# Reading a minibinder's interface with a Bifidobacterium relaxase

A histidine stood out on one strand of the target, a polar side chain beside a stretch of leucines and valines. The target was a relaxase/mobilization nuclease domain-containing protein from Bifidobacterium, and its partner was an 86-residue minibinder.

Target sequence: MAVVKLGSKVKTNLAGTIRYVINPIKNGGGRLVYASYSHERHDANMLAEPMIHDLERCANGLRANGVLALHLKHSFSPDENVTAEQVHELGVMLAEAITGGDYKYVVSTHMDRHHLHNHIVICAANRRSGRKDAPYPQEHRPMACYQRRTVPSRGPERAEEPRC

Starting binder: MPDESQFKVSLELLHSLLTVLLEGGVFDVEVTGDYIKVRPRNGDDPDPDEIYRFKVTSPDVPIPRSQLSRVFRRLLRFLLFDEDDD

Here is the predicted structure of the unmutated complex.
Amino acid sequence: MAVVKLGSKVKTNLAGTIRYVINPIKNGGGRLVYASYSHERHDANMLAEPMIHDLERCANGLRANGVLALHLKHSFSPDENVTAEQVHELGVMLAEAITGGDYKYVVSTHMDRHHLHNHIVICAANRRSGRKDAPYPQEHRPMACYQRRTVPSRGPERAEEPRC
Amino acid sequence: MPDESQFKVSLELLHSLLTVLLEGGVFDVEVTGDYIKVRPRNGDDPDPDEIYRFKVTSPDVPIPRSQLSRVFRRLLRFLLFDEDDD
């Protein structure tokens, strides 16, 4: 069974943290990277910019405490009979369950030494607090950059969609 | 709007979710019969409405999405805004 450990709170250099997390040497050449808000998998600055934008628009005390993001490690024992793809999917499901769609996040799956683990970076800005007239998160970028093989099942089969 | 939408949570995902809750130090987790109870730790007599119960009756645990969101929103707020002695 997997163990989640709270890493450090990210207080500076969010792009640097994302660059470390998505380092292609450890994650299958970038194949095992997912961002909830972008199809980008390789450019840390492009992944960090929307998080920074949310942080800059946050009206509450987030900037007073200085936390930009939370960094979680989701580790699997070497004794687990799991593939890197299974670990990655579980990490994405974990991040989605934790954030509930209210925070941007990035998941990257690393293959270190003899075990698999996910790095999950969750932006500290809550997209619903302090925001007006934003009924849906809207990515302003074209949605053509990343394609997971089974993405079509993400939206339609979620029963919570009925809320409108 | 009825909050009837549910996340189907595998045992592997459930274990990971519980580990996050325990790591944060905000909740106590207790197994009673075929229920998992999640309640705030260190509250002064927590409101009964803040005790969450998840019934384990199948290989997949159906969890109301609204309950999951409330629990983790509370956890994330604590972790992201707790700067007093960082």
């Amino acid at each position: 069974m997997a163990v989640v450990k709270l890493g450090s709170k990210v207080k500076t250099n969010l792009a640097g943290t994302i660059r470390y997390v998505i380092n292609p040497i450890k994650n299958g050449g970038g194949r095992l990277v997912y961002a909830s808000y972008s199809h980008e998998r390789h450019d840390a600055n492009m992944l960090a910019e929307p998080m920074i934008h949310d942080l800059e628009r946050c009206a509450n005390g987030l900037r007073a405490n200085g936390v930009l993001a939370l960094h979680l490690k989701h580790s699997f024992s070497p004794d687990e009979n799991v593939t890197a793809e299974q670990v990655h999917e579980l990490g994405v499901m974990l991040a989605e369950a934790i954030t509930g769609g209210d925070y941007k996040y990035v998941v990257s799956t690393h293959m270190d030494r003899h075990h698999l683990h996910n790095h999950i970076v969750i932006c500290a800005a809550n997209r619903r607090s302090g925001r007006k007239d934003a009924p849906y998160p809207q990515e302003h970028r074209p949605m053509a950059c990343y394609q997971r093989r089974t993405v079509p099942s993400r939206g339609p089969e979620r029963a919570e969609e009925p809320r409108c | 709007m009825p909050d009837e939408s549910q996340f189907k949570v595998s045992l592997e995902l459930l274990h990971s979710l519980l580990t996050v809750l325990l790591e944060g130090g905000v909740f106590d987790v207790e197994v009673t019969g075929d229920y998992i109870k999640v309640r705030p730790r260190n509250g002064d007599d927590p409101d009964p409405d803040e005790i969450y119960r998840f019934k384990v009756t199948s290989p997949d645990v159906p969890i109301p999405r609204s309950q999951l969101s409330r629990v983790f929103r509370r956890l994330l707020r604590f972790l992201l805004f707790d700067e007093d002695d960082d």

No experiments stood behind the structures or binding outcomes described here; all were predictions. Each design added mutations to the parent, the best binder up to that point, and was compared with it. Mutated residues always belonged to the binder.

## 1. Ser16→Ala

Ser16, in the binder's first helix, hydrogen-bonded to the target's His74 and rested against its Leu94. For the Ser16→Ala variant, binding was predicted to deteriorate. The binder could no longer be placed reliably. Alanine lacks only serine's hydroxyl, so losing the bond to His74 was the likely cause.

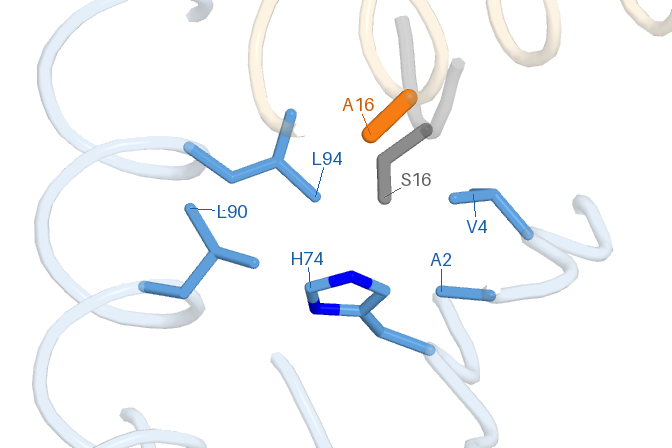
Ser16→Ala near target His74, Leu90 and Leu94, with the old side chain gray, the new one orange and target residues blue. These views use one predicted model apiece and draw its polar contacts as dashes; only those that persist from model to model count as bonds in the text.

## 2. Ser5→Asp, Leu13→Phe, Leu76→Phe

Ser5, in a loop, had no lasting partner. Leu13, in the first helix, lay against target Leu90, Met93 and Leu94, while Leu76, in the second, met target Ile98 and Tyr103. With these mutations, the binder's predicted engagement was severely impaired, and no dependable complex emerged. Rigid rings may have crowded spaces that suited leucine, though no one mutation could be blamed.

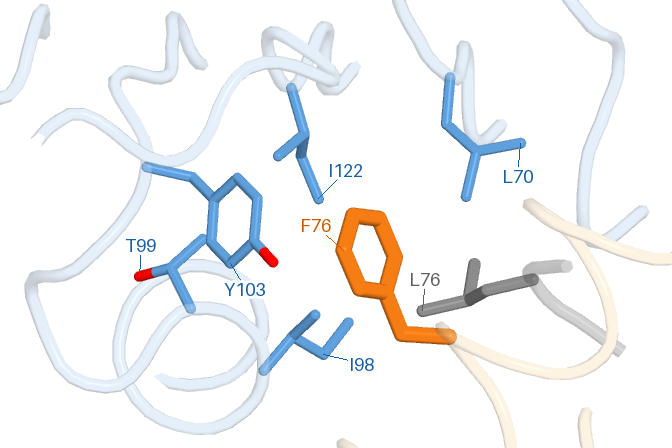
Leu76→Phe among target Leu70, Ile98, Thr99, Tyr103 and Ile122.

## 3. Asp86→Gln

Asp86, the binder's last residue, made no persistent contact with the target. Asp86→Gln left predicted binding about as it was. The binder shifted, but glutamine found no partner either, suggesting that this side chain's charge mattered little. The parent was kept.

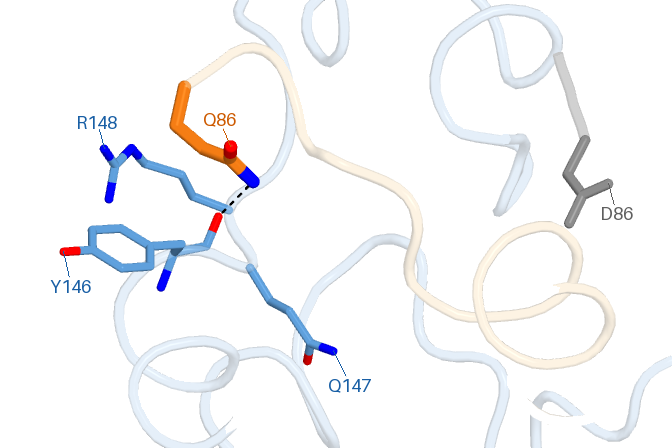
Asp86→Gln with target Tyr146, Gln147 and Arg148, the old binder overlaid on the new pose.

## 4. Glu23→Lys

Glu23, in the first helix, leaned on Lys5 and Leu6 of a target strand. For the Glu23→Lys variant, predicted binding deteriorated sharply, and the binder's position became uncertain. Lysine would bring a positive charge beside target Lys5, so repulsion was plausible, as was the loss of a favorable carboxylate.

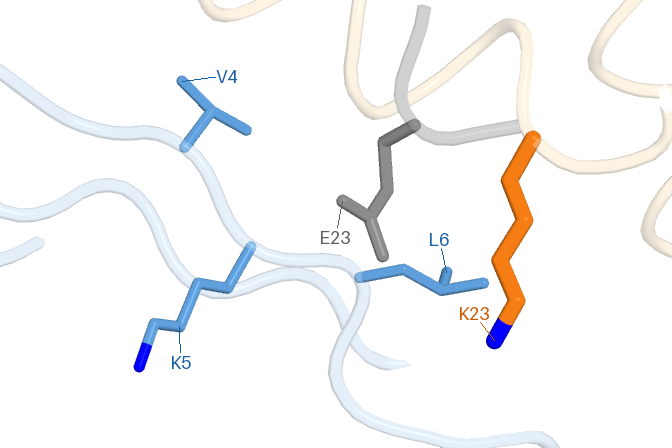
Glu23→Lys beside target Val4, Lys5 and Leu6.

## 5. Leu13→Ala, Ser16→Thr, Glu83→Gln

Leu13 covered target Leu90, Met93 and Leu94, Ser16 bonded to target His74, and Glu83, in the tail, grazed target Asn65. Once the binder took on these mutations, its engagement was expected to be greatly impaired. No trustworthy arrangement was found. Alanine may have left a hydrophobic gap, and threonine's extra methyl may have misaligned the hydroxyl, but the effects were inseparable.

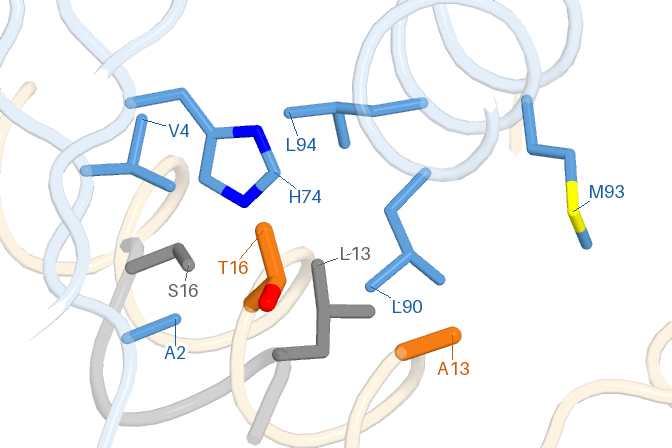
Ser16→Thr and Leu13→Ala facing target His74, Leu90, Met93 and Leu94.

## 6. Ser69→Arg

Ser69, in the second helix, had no stable target contact. Ser69→Arg strengthened predicted binding, and this design became the parent.

Arg69 sat near the target's like-charged Arg128, which hardly explained the gain. The binder also repositioned: its Asp82 formed a salt bridge with target Lys9, while its Glu23 left target Lys5. The benefit may have come from that rearrangement, or from the nearby acidic Asp102 and Asp133 of the target.

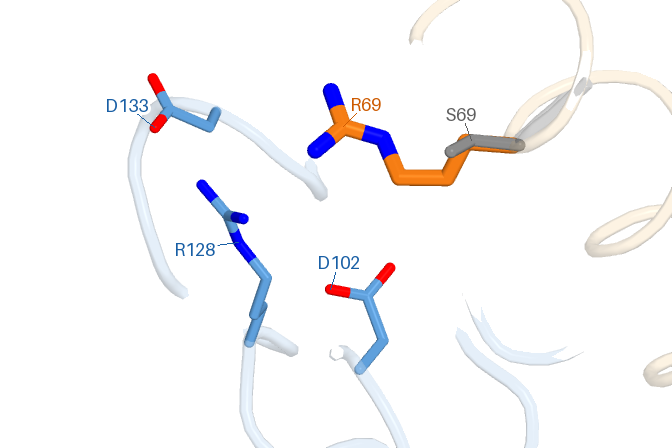
Ser69→Arg near target Asp102, Arg128 and Asp133, the old binder overlaid on the new pose.

## 7. Arg74→Glu, Arg77→Ile, Phe81→Ile

In the second helix, Arg77 brushed target Tyr146, while Arg74, like Phe81 in the tail, had no regular partner. For this variant, computed binding deteriorated markedly, and the complex was poorly defined. Such sparse contacts did not explain the loss, although removing two positive charges and adding a negative one may have suited this surface badly.

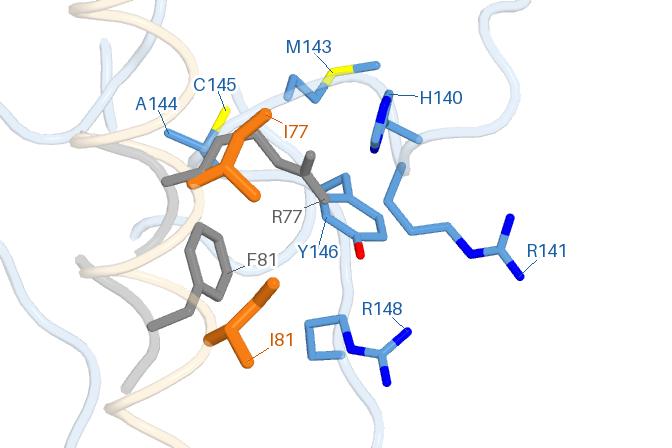
Arg77→Ile and Phe81→Ile near target His140, Met143 and Tyr146, the variant overlaid on the parent's pose.

## 8. Lys8→Val

Lys8, on the binder's first strand, only skimmed target Met93. With Lys8→Val, predicted engagement was essentially preserved. Valine's contact was equally faint. As the binder shifted, its Phe7 reached target Met93 and its Asp82 replaced its Glu83 in a salt bridge with target Lys11. These exchanges apparently balanced out, and the mutation was not carried forward.

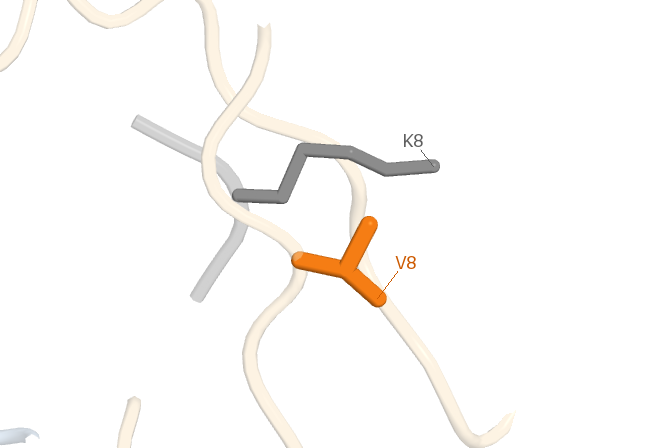
Lys8→Val, with no target residue near enough to be drawn.

## 9. Glu23→Leu, Glu50→Ser, Leu79→Ala

Glu23 and Leu79, one from each helix, both touched target Leu6, and Leu79's backbone hydrogen-bonded to target Lys9. Glu50 lay in a loop without a partner. Together the mutations greatly weakened predicted binding, leaving no credible placement. Shortening Leu79 could have uncovered Leu6, and position 23 again lost its carboxylate; either might have contributed.

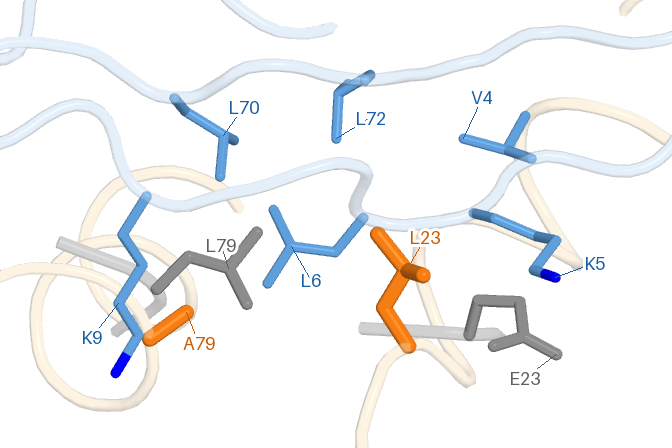
Glu23→Leu and Leu79→Ala around target Lys5, Leu6, Lys9 and Leu70.

## 10. Leu68→Lys, Arg74→His, Glu83→Met

Leu68, in the second helix, lightly met target Ala97, and Arg74 had no steady partner. Glu83 lay against target Val67 and Lys11, forming a salt bridge with the latter. For this variant, binding was predicted to deteriorate steeply, and the binder's location was unresolved. Methionine could not keep the bridge, but design 8 had tolerated its loss with Asp82 stepping in, so a charge introduced at the hydrophobic position 68 was also a suspect.

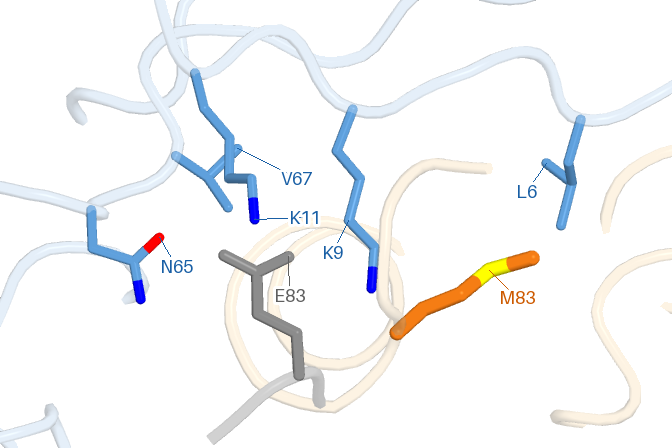
Glu83→Met near target Lys11, Asn65 and Val67, the variant overlaid on the parent's pose.

## 11. Thr19→Gln, Val26→Ile, Phe81→Tyr

Thr19, in the first helix, rested on target Val3 and Val4; the loop residues Val26 and Phe81 had no consistent contacts. With these mutations, the binder's predicted engagement was enhanced, and this design became the parent.

Gln19 kept the valine contacts and hydrogen-bonded to the backbone of target Ala2 and Val4. Ile26 reached target Glu139, and Tyr81 settled against target Ala134 and Pro135. In the shifted complex, binder Arg74 met target Tyr136 and formed a salt bridge with Glu139, while the tail's bridges to target Lys9 and Lys11 disappeared. The broader interface probably outweighed those losses, though the credit could not be divided.

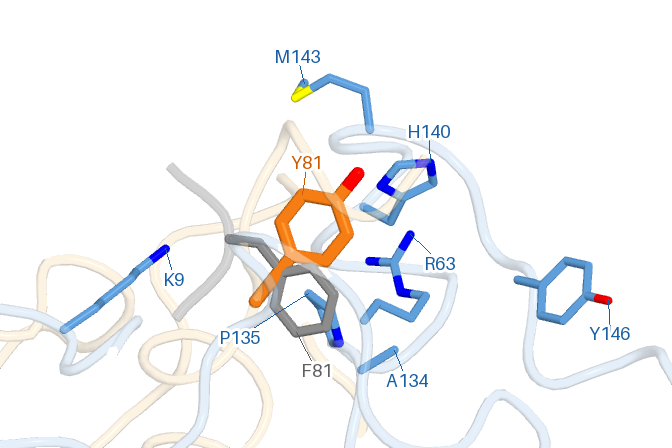
Phe81→Tyr beside target Lys9, Ala134, Pro135 and His140.

## 12. Gln19→Trp, Gly24→Trp, Asp49→Glu

Gln19 bonded to the backbone of target Ala2 and Val4, Gly24 in the same helix grazed target Leu6, and Asp49 sat in a loop without a partner. These mutations substantially weakened modelled binding.

Trp19 kept the Val3 and Val4 contacts but lost the bond to Ala2, Trp24 pressed on Leu6, and Glu49 remained unpaired. The binder moved, and although its Arg73 gained a salt bridge to target Asp102, its Arg74 lost target Tyr136 and Glu139. The bulky rings may have levered the second helix out of place.

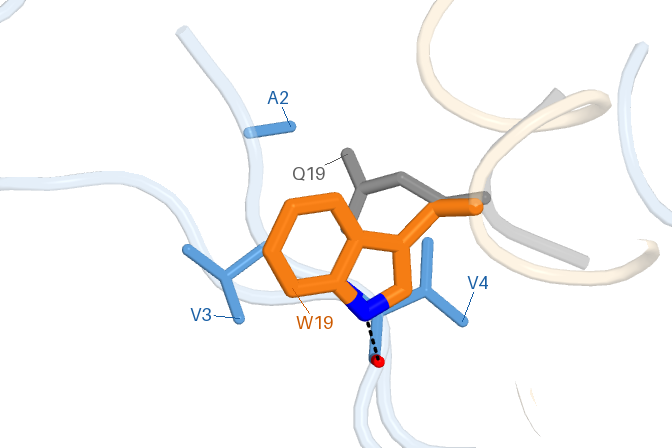
Gln19→Trp against target Ala2, Val3 and Val4.

## 13. Gln19→Met, Asp47→Pro, Arg77→Lys

Gln19 hydrogen-bonded to the target's N-terminal backbone, Asp47 was a loop residue with no lasting contact, and Arg77 lay against target Asp133 and Tyr136. For this variant, binding was predicted to improve, making it the new parent.

Met19 touched target Val4 without glutamine's hydrogen bonds, so those were apparently dispensable. Lys77 kept arginine's partners and added target Ala134. Pro47 made no contact but may have stiffened its loop. Binder Ser16, Val20 and Glu23 gained packing against target His74, Leu94 and Lys5, respectively, and binder Glu12 no longer sat near the like-charged target Glu80. Despite some lost contacts, the combination seemed to seat the first helix better.

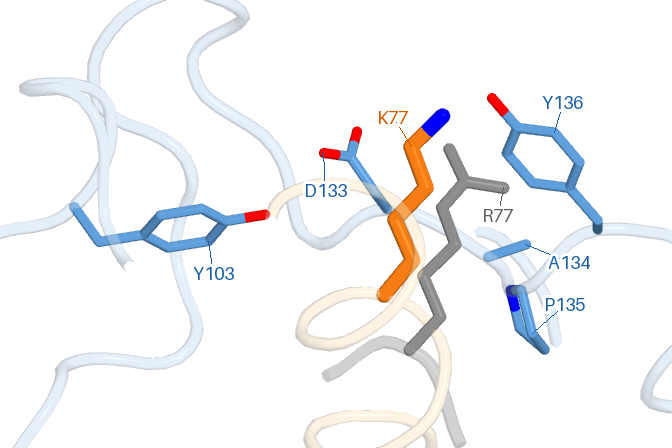
Arg77→Lys beside target Asp133, Ala134 and Tyr136.

## 14. Leu17→Tyr, Asn42→Thr, Phe78→Ile

Leu17, in the first helix, touched target Leu94. Asn42, in a loop, hydrogen-bonded to the backbone of target Gln138, and Phe78, in the second helix, rested on target Glu139. With these mutations, engagement was expected to be badly impaired, and the model gave no firm docking position. Tyrosine may have been too large beside Leu94, while the other mutations could have loosened the hold on Gln138 and Glu139.

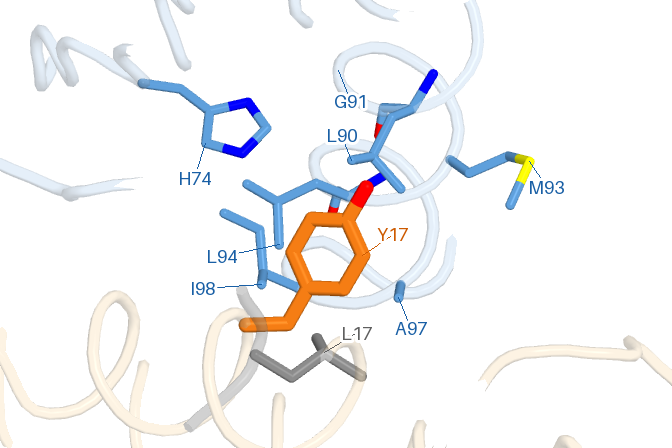
Leu17→Tyr near target Met93, Leu94, Ala97 and Ile98, the variant overlaid on the parent's pose.

## 15. Glu23→Phe, Asn42→Ser, Phe78→Asn

Glu23 touched target Lys5 and Leu6 and now hydrogen-bonded to Leu6's backbone; Asn42 and Phe78 held target Gln138 and Glu139. The mutations sharply weakened predicted binding, and no reliable complex resulted. Phenylalanine's ring could not accept a backbone hydrogen bond as a carboxylate can, though the smaller residues at 42 and 78 may have shared the blame.

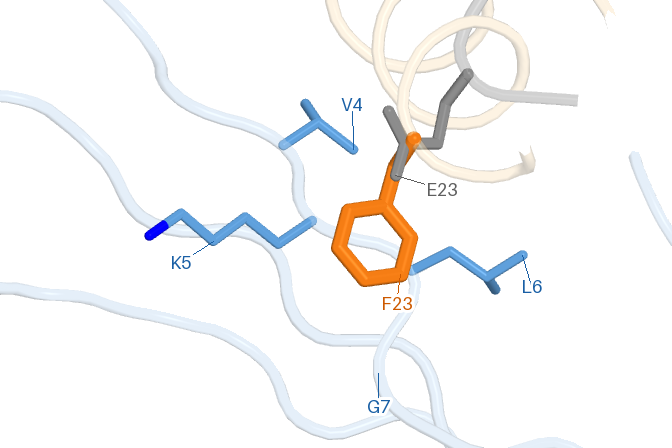
Glu23→Phe alongside target Val4, Lys5, Leu6 and Gly7.

## 16. Phe72→Tyr

Phe72, in the second helix, lay against target Ile98. For the Phe72→Tyr variant, predicted binding deteriorated severely. Tyr72 still touched Ile98, but the binder shifted. Its Phe7 gained target Met93, while its Leu13 lost target Leu90, its Glu23 lost the bond to target Leu6, and its Ile26 left target Glu139. A hydroxyl forced into hydrophobic surroundings probably displaced the binder.

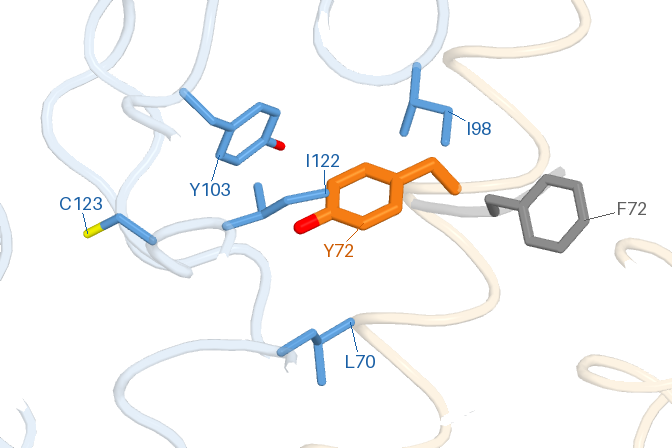
Phe72→Tyr among target Leu70, Ile98, Tyr103 and Ile122, the old binder overlaid on the new pose.

## 17. Leu13→Tyr, Arg74→Pro, Asp82→Pro

Leu13 covered target Leu90, Met93 and Leu94. Arg74 touched target Tyr136 and paired with Glu139, while Asp82 skimmed the target loop from Asn65 to Val67. With these mutations, predicted engagement was heavily impaired, and the binder could not be positioned with any certainty. Proline would remove the salt bridge and might kink the helix, and tyrosine may have overfilled leucine's space.

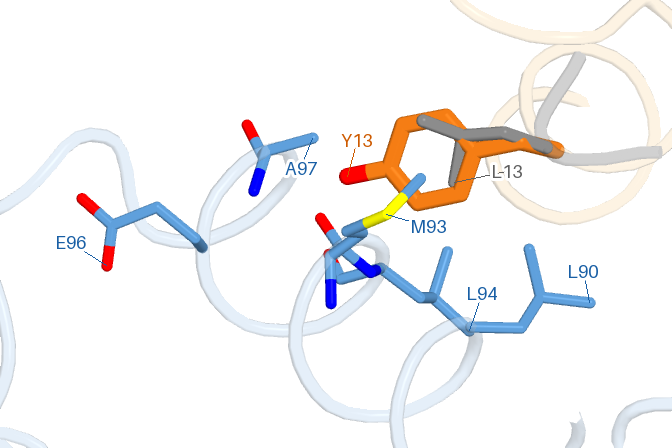
Leu13→Tyr facing target Leu90, Met93 and Leu94, the variant overlaid on the parent's pose.

## What this target wanted from a binder

Design 13 was the best overall, predicted to bind far better than the start and through a confidently modelled interface. It carried Thr19→Met (by way of glutamine), Val26→Ile, Asp47→Pro, Ser69→Arg, Arg77→Lys and Phe81→Tyr.

Final binder: MPDESQFKVSLELLHSLLMVLLEGGIFDVEVTGDYIKVRPRNGDDPPPDEIYRFKVTSPDVPIPRSQLRRVFRRLLKFLLYDEDDD

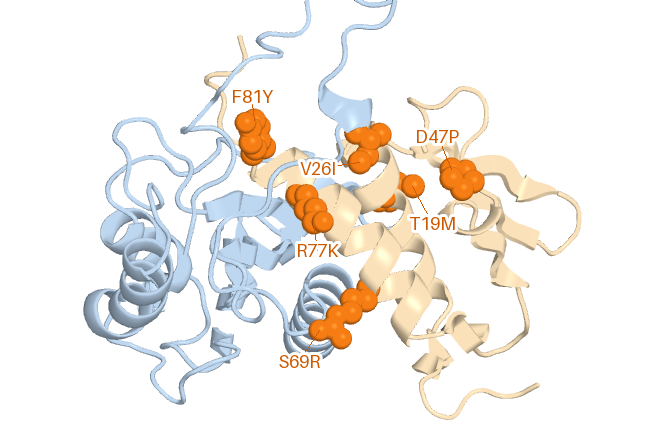
The final complex, with the target pale blue, the binder pale orange and side chains that differ from the start as orange spheres.

The predictions favored a closely fitted hydrophobic center. Binder Leu13, Leu17, Val20 and Phe72 covered the target helix from Leu90 to Ile98, Met19 met target Val4, and Leu76, Leu79 and Leu80 together covered target Leu6, Leu70 and Tyr103. Two polar residues complemented it: Ser16, with its hydroxyl on target His74, and Glu23, beside target Lys5 and the Leu6 backbone.

Along the second helix, the predictions favored positive side chains facing the target's acids. In the final model, binder Arg69 paired with Asp102, Arg73 with Asp133 and Arg74 with Glu139, while Lys77 lay against Asp133. Binder Ile26, Asn42, Phe78 and Tyr81 extended the interface over target Ala134 to His140. Positions 8 and 86 tolerated the changes tried.

The clearest things to avoid, each predicted from a lone mutation, were removing the hydroxyl at 16, reversing the charge at 23 and adding a hydroxyl at 72. Aromatic replacements at 13, 17 and 76, tryptophans at 19 and 24, and replacements of Arg74 also accompanied large predicted losses, but only in combinations, so those warnings were less certain.